Point changes in a nanobody against acetolactate synthase

The target is acetolactate synthase from Rhodobacterales, possibly one domain of it: MPSGQEISFYDVVEDADAHEGGLWRYRFLTPGISRDGGTVPVETALADIEALCGTFVVADLGRFDVAPDRVVITFMDRPVVFGQATPEATQFFEAFLIEDGKCIWEGF
The binder is a nanobody, numbered straight along its chain, and the first working design is: EVQLVESGGGQVETGGSLRLSCQASGSIDSIIMMAWFRQRPGKEREFVATIFSSDDSTTYGSSVKGRFTISRDNAKSTVYLQMNSLKPEDTAVYYCYAFLNKGQSWGQGTQVTVSS

Backbone model:
Amino acid sequence: MPSGQEISFYDVVEDADAHEGGLWRYRFLTPGISRDGGTVPVETALADIEALCGTFVVADLGRFDVAPDRVVITFMDRPVVFGQATPEATQFFEAFLIEDGKCIWEGF
Amino acid sequence: EVQLVESGGGQVETGGSLRLSCQASGSIDSIIMMAWFRQRPGKEREFVATIFSSDDSTTYGSSVKGRFTISRDNAKSTVYLQMNSLKPEDTAVYYCYAFLNKGQSWGQGTQVTVSS
Repeated sequence: MPSGQEISFYDVVEDADAHEGGLWRYRFLTPGISRDGGTVPVETALADIEALCGTFVVADLGRFDVAPDRVVITFMDRPVVFGQATPEATQFFEAFLIEDGKCIWEGF
Repeated sequence: EVQLVESGGGQVETGGSLRLSCQASGSIDSIIMMAWFRQRPGKEREFVATIFSSDDSTTYGSSVKGRFTISRDNAKSTVYLQMNSLKPEDTAVYYCYAFLNKGQSWGQGTQVTVSS
């Protein structure tokens, strides 16, 4: 990872109604982004997210006959129940279009 | 920590075959998946093939599907990439990759050159 931080895969959440071509949320545990002693600033964490999209996420998507054309990659400093407000947790995320096994950032 | 060592790269003629190996050592029980990526001259690194530890499921990039095969020898913690029907377009540095319970690891890469 660009940051050198520890990153653990947590889960994938399918958001079947979020986008016509499908959208999956890949969530990772990254204690380094924590407000309580973490050392990874937001800009560095977003660079890590881009790197993960091009490696782990692209490879994992290839396992499925019907894969989404968009993903959201989320870093969480602790486990979060999806859909539940957890204000004590630090979370960063970025959205990507998946095209020919490549991640295209959908910033803005 | 996991260390990855690639071997088997080299020069081969168009239409030929080559087998790459990637041996993992260290905390290998933590490996979730292993993969091959490649970087062709002047191009971005691209996905080639992957194998998952949980069920040995495999998948391939569209440019190599049908020509390359990834496999694994659990006894040696070694992953292989069998490359058949090689083309000049397959010339690249091939990298072994492992995603772990915590973190990831890359090999140093091995050069494959396919001559016309």
Every structure and every effect on binding described here is computed, taken from a prediction model's own judgement of the interface, and none has been measured.

1. The first mutant carries D55N and F99Y. In the working design, Asp55 in CDR2 only grazes the target's Arg63, while Phe99 in CDR3 packs against the target's Phe9, Phe28 and Phe56. The mutant is predicted to bind much more weakly, so the working design stands. The model offers no trustworthy placement for either new residue. One possible reason is that tyrosine brings a polar hydroxyl into a greasy, aromatic spot.

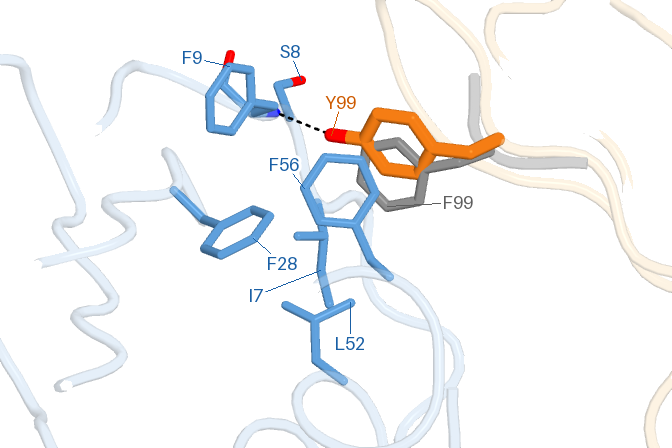
Close-up of F99Y, with the old side chain in gray, the new one in orange and target residues in blue, including Phe9, Phe28 and Phe56. Only one of the repeated predictions is pictured each time, with dashes for its possible hydrogen bonds; the text follows the consensus of the predictions, so the two can differ.

2. Next come F99L and G103S, both in CDR3. Phe99 sits among the target's three phenylalanines, and Gly103 pairs backbone to backbone with the target's Ile7 through a hydrogen bond. Predicted affinity decreases, and the working design is kept. Neither new residue is placed reliably. Leucine is still greasy but has no aromatic ring, which may cost some packing; the serine could matter too.

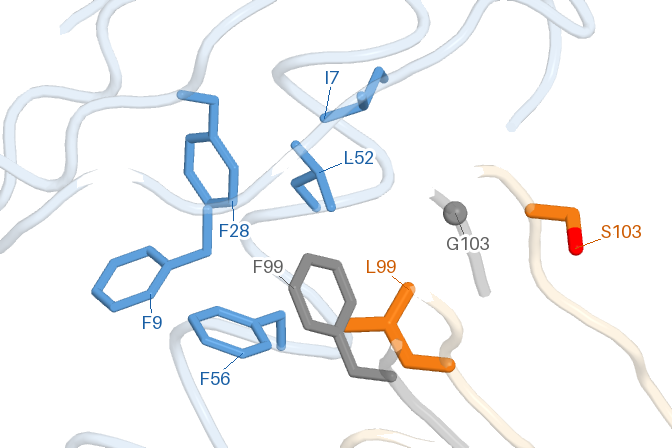
Close-up of F99L and G103S, with the target's Ile7, Phe9, Phe28, Leu52 and Phe56.

3. This mutant combines S30D in CDR1 with N101F in CDR3. Ser30 has no steady contact with the target, and Asn101 uses its backbone to hydrogen-bond the target's Ser8. It is expected to be a weaker binder, and we return to the working design. The new pose is uncertain, and the old contacts don't explain the loss, since a backbone bond does not depend directly on the side chain.

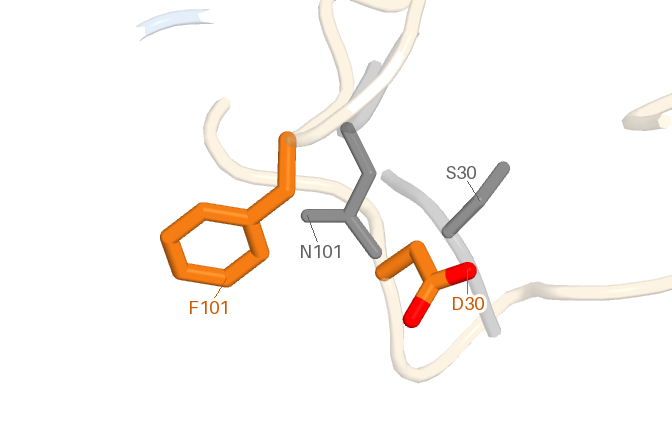
Close-up of S30D and N101F, where no target residue is close enough to be drawn.

4. Now T50L in CDR2 with F99S in CDR3. Thr50 packs against the target's Ala59; Phe99 fills its place among the phenylalanines. The predicted effect is strongly negative, so neither change is carried forward. No dependable contacts can be read for the new residues. Serine is small and polar, so it probably cannot replace the greasy surface of phenylalanine, though the leucine may contribute.

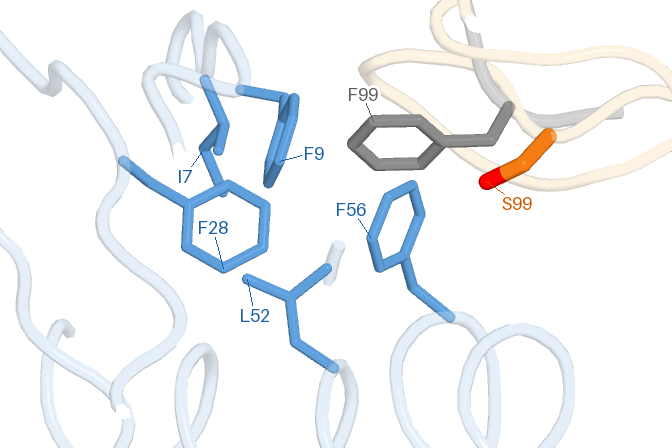
Close-up of F99S, with the target's Ile7, Phe9, Phe28, Leu52 and Phe56.

5. Here a single change, G103V, tests the CDR3 glycine whose backbone bonds to the backbone of the target's Ile7. The mutant is predicted to bind more weakly, and glycine stays. The model is unsure where the valine goes. Glycine has no side chain, so the added bulk may disturb this close backbone pairing.

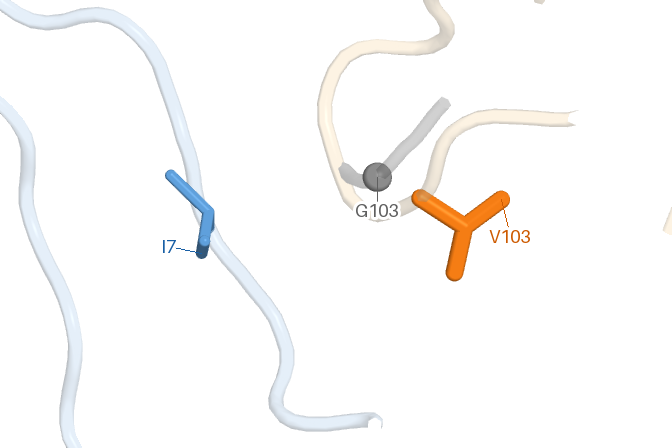
Close-up of G103V, with the target's Ile7.

6. The pair F52L and F99Y alters two aromatic residues. Phe52, in CDR2, packs against the target's Asp60 and Arg63, and Phe99 against Phe9, Phe28 and Phe56. Predicted affinity falls sharply; the working design is unchanged. Again the new contacts are not resolved with confidence. Leucine loses a ring and tyrosine gains a polar group, and either could hurt.

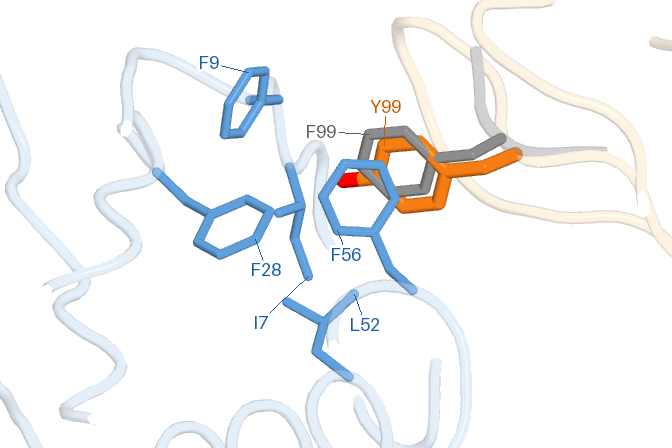
Close-up of F99Y, with the target's Ile7, Phe9, Phe28, Leu52 and Phe56.

7. G103P returns to the CDR3 glycine and its backbone bond with the target's Ile7. This mutant, too, is expected to be a weaker binder, and the glycine remains. The proline has no reliable pose. Its ring stiffens the backbone, which plausibly interferes with a contact made by the backbone itself.

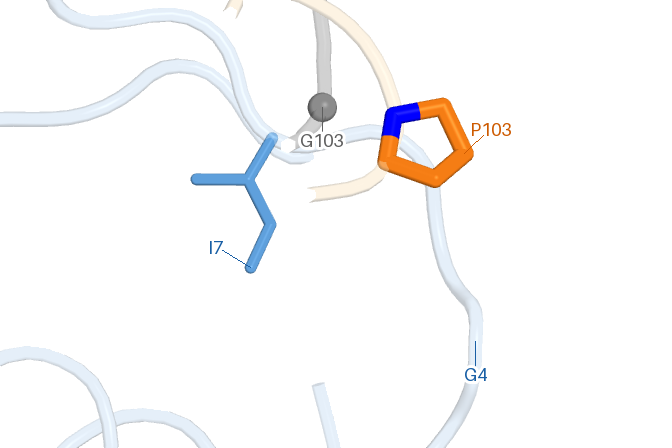
Close-up of G103P, with the target's Gly4 and Ile7.

8. T50M stands alone. Thr50 in CDR2 is a compact residue resting on the target's Ala59. Its replacement is predicted to weaken binding, so threonine is retained. Where the methionine settles is unclear. A longer side chain may simply be too large for this spot.

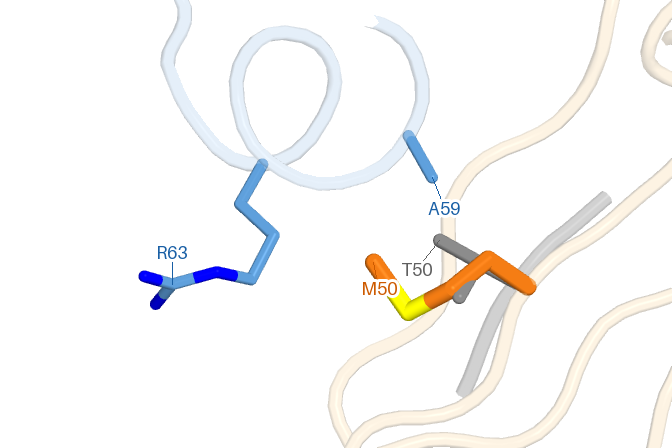
Close-up of T50M, with the target's Ala59 and Arg63.

9. Two arginines enter together: D55R in CDR2 and Y97R in CDR3. Asp55 lies at the edge of the target's Arg63, while Tyr97 both hydrogen-bonds and packs against the target's Thr55. The predicted effect is strongly negative, and both changes are dropped. The model settles on no convincing pose. Putting a positive charge near Arg63 may cause repulsion, but losing the tyrosine could matter as much.

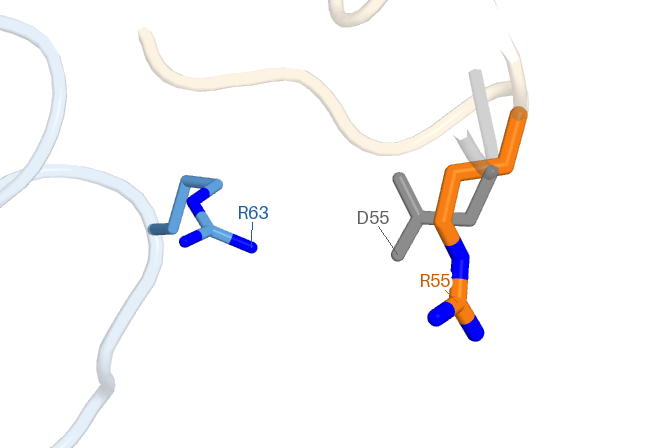
Close-up of D55R, laid onto the earlier design's pose, with the target's Arg63.

10. F99I and Q104Y follow, both in CDR3. Phe99 keeps its contacts with the target's Phe9, Phe28 and Phe56, and Gln104 packs on the target's Met1. The mutant is predicted to bind far more weakly, leaving the working design as it was. Its new contacts cannot be trusted. Isoleucine stays greasy but lacks an aromatic ring, which may be part of the cost.

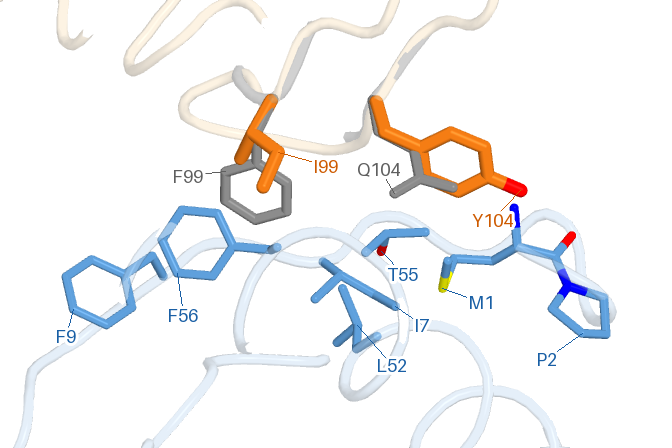
Close-up of F99I and Q104Y, laid onto the earlier design's pose, with target residues including Met1, Ile7, Phe9 and Phe56.

11. This mutant joins T59A in CDR2 to K102P in CDR3. Thr59 packs on the target's Gly62 and Arg63; Lys102 lies only loosely beside Glu6, Ile7 and Ser8. Predicted affinity increases greatly, and the mutant becomes the working design. Ala59 keeps both of its neighbors and Pro102 packs on Glu6. Elsewhere, Phe52 reaches the target's Phe56, Ser57 hydrogen-bonds Arg63, and Asn101 packs on Ser8. These added contacts may explain the gain, but the two changes cannot be separated here.

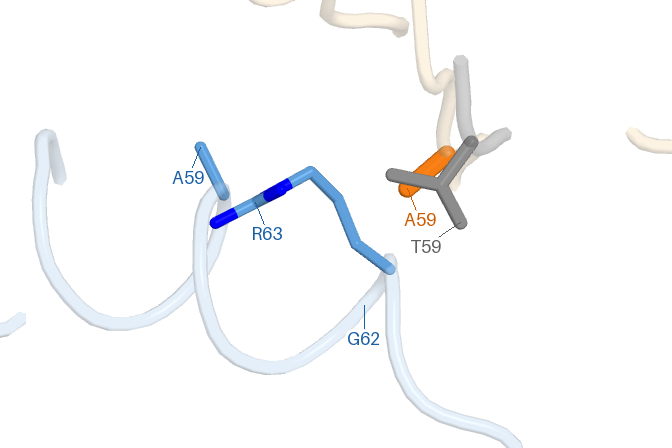
Close-up of T59A, with the target's Ala59, Gly62 and Arg63.

12. On the new working design, M33G in CDR1 is paired with P102E in CDR3. Met33 packs on the target's Phe56, and Pro102 on Glu6. The mutant is expected to be a much weaker binder and is set aside. No firm pose emerges. Glycine gives up the greasy side chain over Phe56, and a glutamate near Glu6 sets like charges together; either could be responsible.

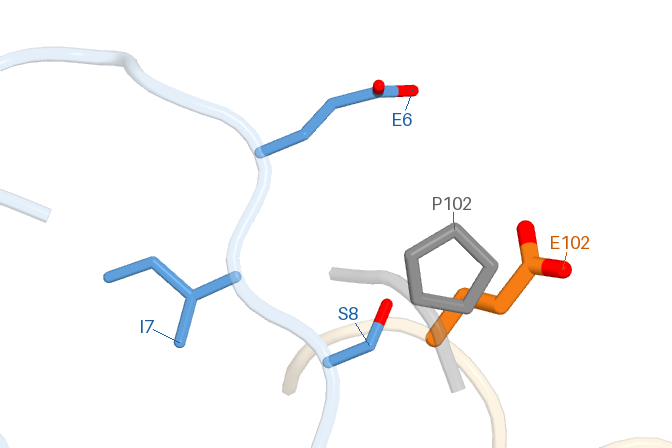
Close-up of P102E, with the target's Glu6, Ile7 and Ser8.

13. T50I and Y97F come next. Thr50 still packs on the target's Ala59, and Tyr97 still bonds to and packs on Thr55. Predicted affinity drops heavily, so both original residues stay. The new contacts remain unresolved. Phenylalanine has no hydroxyl with which to keep the hydrogen bond, a likely loss, though the bulkier isoleucine may add to it.

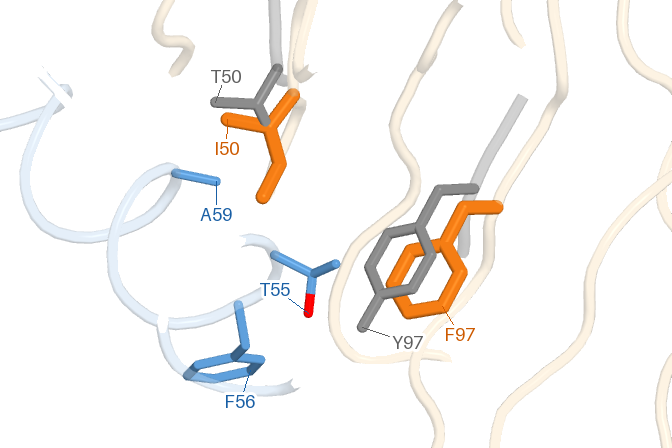
Close-up of T50I and Y97F, with the target's Thr55, Phe56 and Ala59.

14. N101K is a lone change in CDR3. In the current working design, Asn101 packs on the target's Ser8 and Phe9, and its side chain hydrogen-bonds the backbone of Phe9. The predicted effect is close to nil, and the working design is not replaced. Lys101 makes no steady contact with the target, so the lost contacts seem to count for little overall.

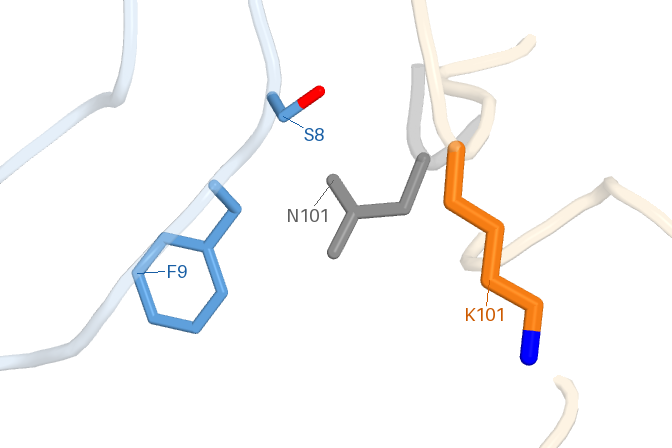
Close-up of N101K, with the target's Ser8 and Phe9.

15. Two isoleucines are introduced, M34I in CDR1 and Q104I in CDR3. Met34 has no steady contact with the target, and Gln104 only skims Met1, Leu52 and Thr55. The mutant is predicted to bind more tightly and becomes the working design. Ile104 now packs on the target's Met1 and Ile7, and Phe99 also gains Ile7. A greasy side chain suits these greasy neighbors, though a contribution from Ile34 cannot be excluded.

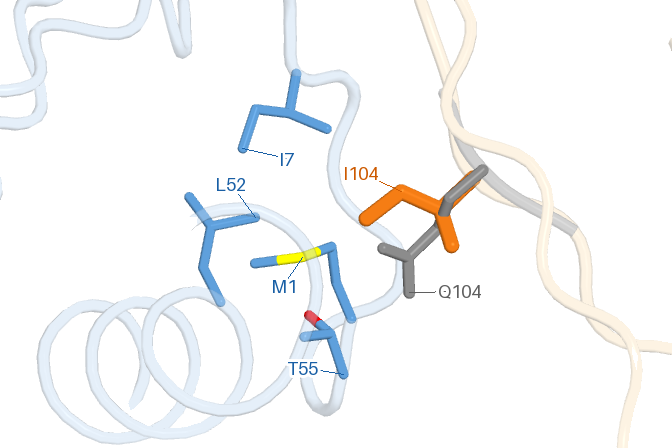
Close-up of Q104I, with the target's Met1, Ile7, Leu52 and Thr55.

16. F99Y is now tried alone. Phe99 packs on the target's Ile7, Phe9, Phe28, Leu52 and Phe56. The mutant is predicted to bind far more weakly, and phenylalanine is kept. This time the contacts are visible: Tyr99 hydrogen-bonds the backbone of Phe9 but packs only on Phe9 and Phe56. Pro102 gains Ser8, while Phe52 loses Phe56 and Ile104 loses Ile7. One new polar contact apparently does not repay the lost greasy packing.

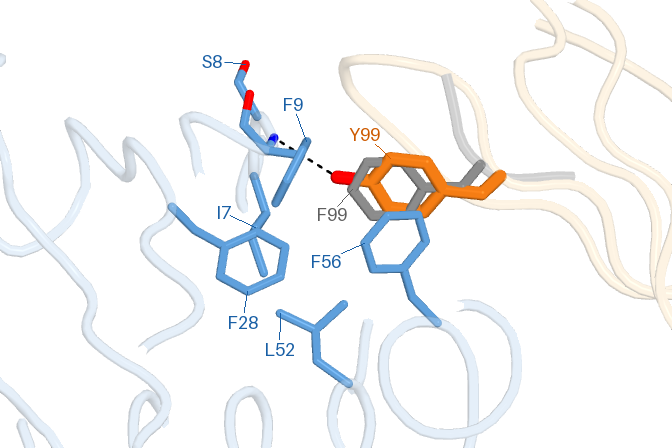
Close-up of F99Y, with the target's Ile7, Ser8, Phe9, Phe28, Leu52 and Phe56.

17. Both F52I and A59K fall in CDR2. Phe52 packs on the target's Phe56, Asp60 and Arg63, and Ala59 on Gly62 and Arg63. The predicted effect is strongly negative, so the working design holds. The new side chains are not confidently placed. Lysine may be repelled by Arg63, but the lost aromatic ring at position 52 is an equal suspect.

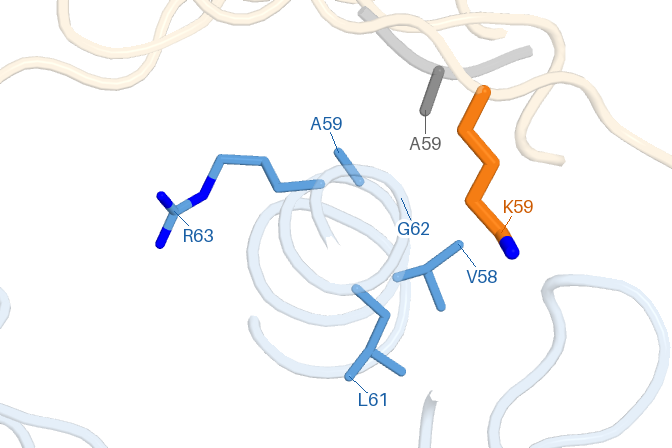
Close-up of A59K, with target residues including Ala59, Gly62 and Arg63.

18. The last mutant has one change, P102K, which restores the CDR3 lysine of the starting sequence. Pro102 packs on the target's Glu6. Predicted affinity increases, and the mutant is adopted. Lys102 still packs on Glu6, where its opposite charge is a plausible advantage. Asn101 gives up its contacts with Phe9 and its packing on Ser8, and bonds to Ser8 through its backbone instead.

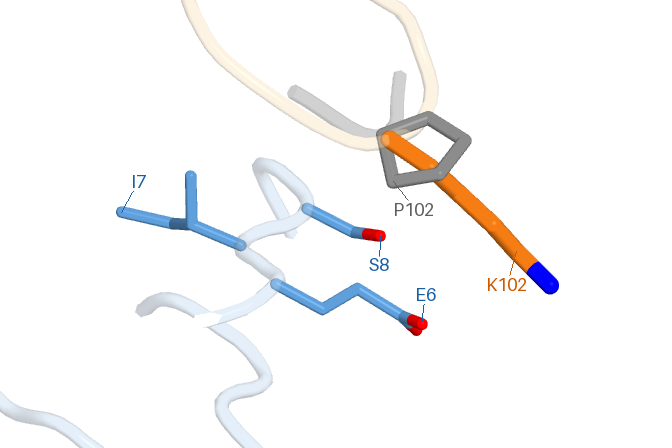
Close-up of P102K, with the target's Glu6, Ile7 and Ser8.

This last mutant is the best design overall, predicted to bind far more tightly than the start, from which it differs by M34I, T59A and Q104I: EVQLVESGGGQVETGGSLRLSCQASGSIDSIIMIAWFRQRPGKEREFVATIFSSDDSTAYGSSVKGRFTISRDNAKSTVYLQMNSLKPEDTAVYYCYAFLNKGISWGQGTQVTVSS

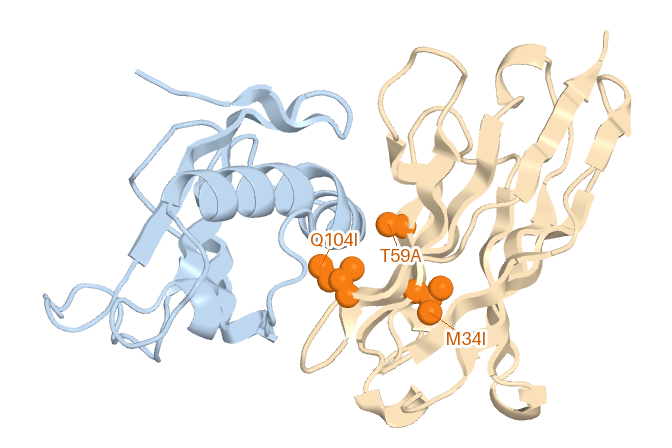
The whole final complex, with the target in pale blue, the binder in pale orange and the side chains that differ from the start as orange spheres.

What does this target want from a binder? The predictions favor a phenylalanine at position 99, set among the target's Ile7, Phe9, Phe28 and Phe56. Tyrosine alone is much worse there, and leucine, isoleucine and serine all appear in weaker mutants, though always with a partner change. Position 103 should stay glycine, to pair with the backbone of Ile7; valine and proline each fail alone. Position 50 should stay a small threonine against Ala59, since methionine alone weakens binding and the leucine and isoleucine mutants agree.

Other lessons are less certain because changes came together. Tyr97 seems worth keeping for Thr55, Phe52 for Phe56, Asp60 and Arg63, and Met33 for Phe56. A greasy residue at 104 looks useful beside Met1 and Ile7, and a small alanine at 59 beside Gly62 and Arg63. At 102, lysine is favored over proline facing Glu6, while position 101 tolerates lysine. The things to avoid are polar groups in the phenylalanine pocket, bulk at 50 or 103 and, more tentatively, positive charge near Arg63 or negative charge near Glu6.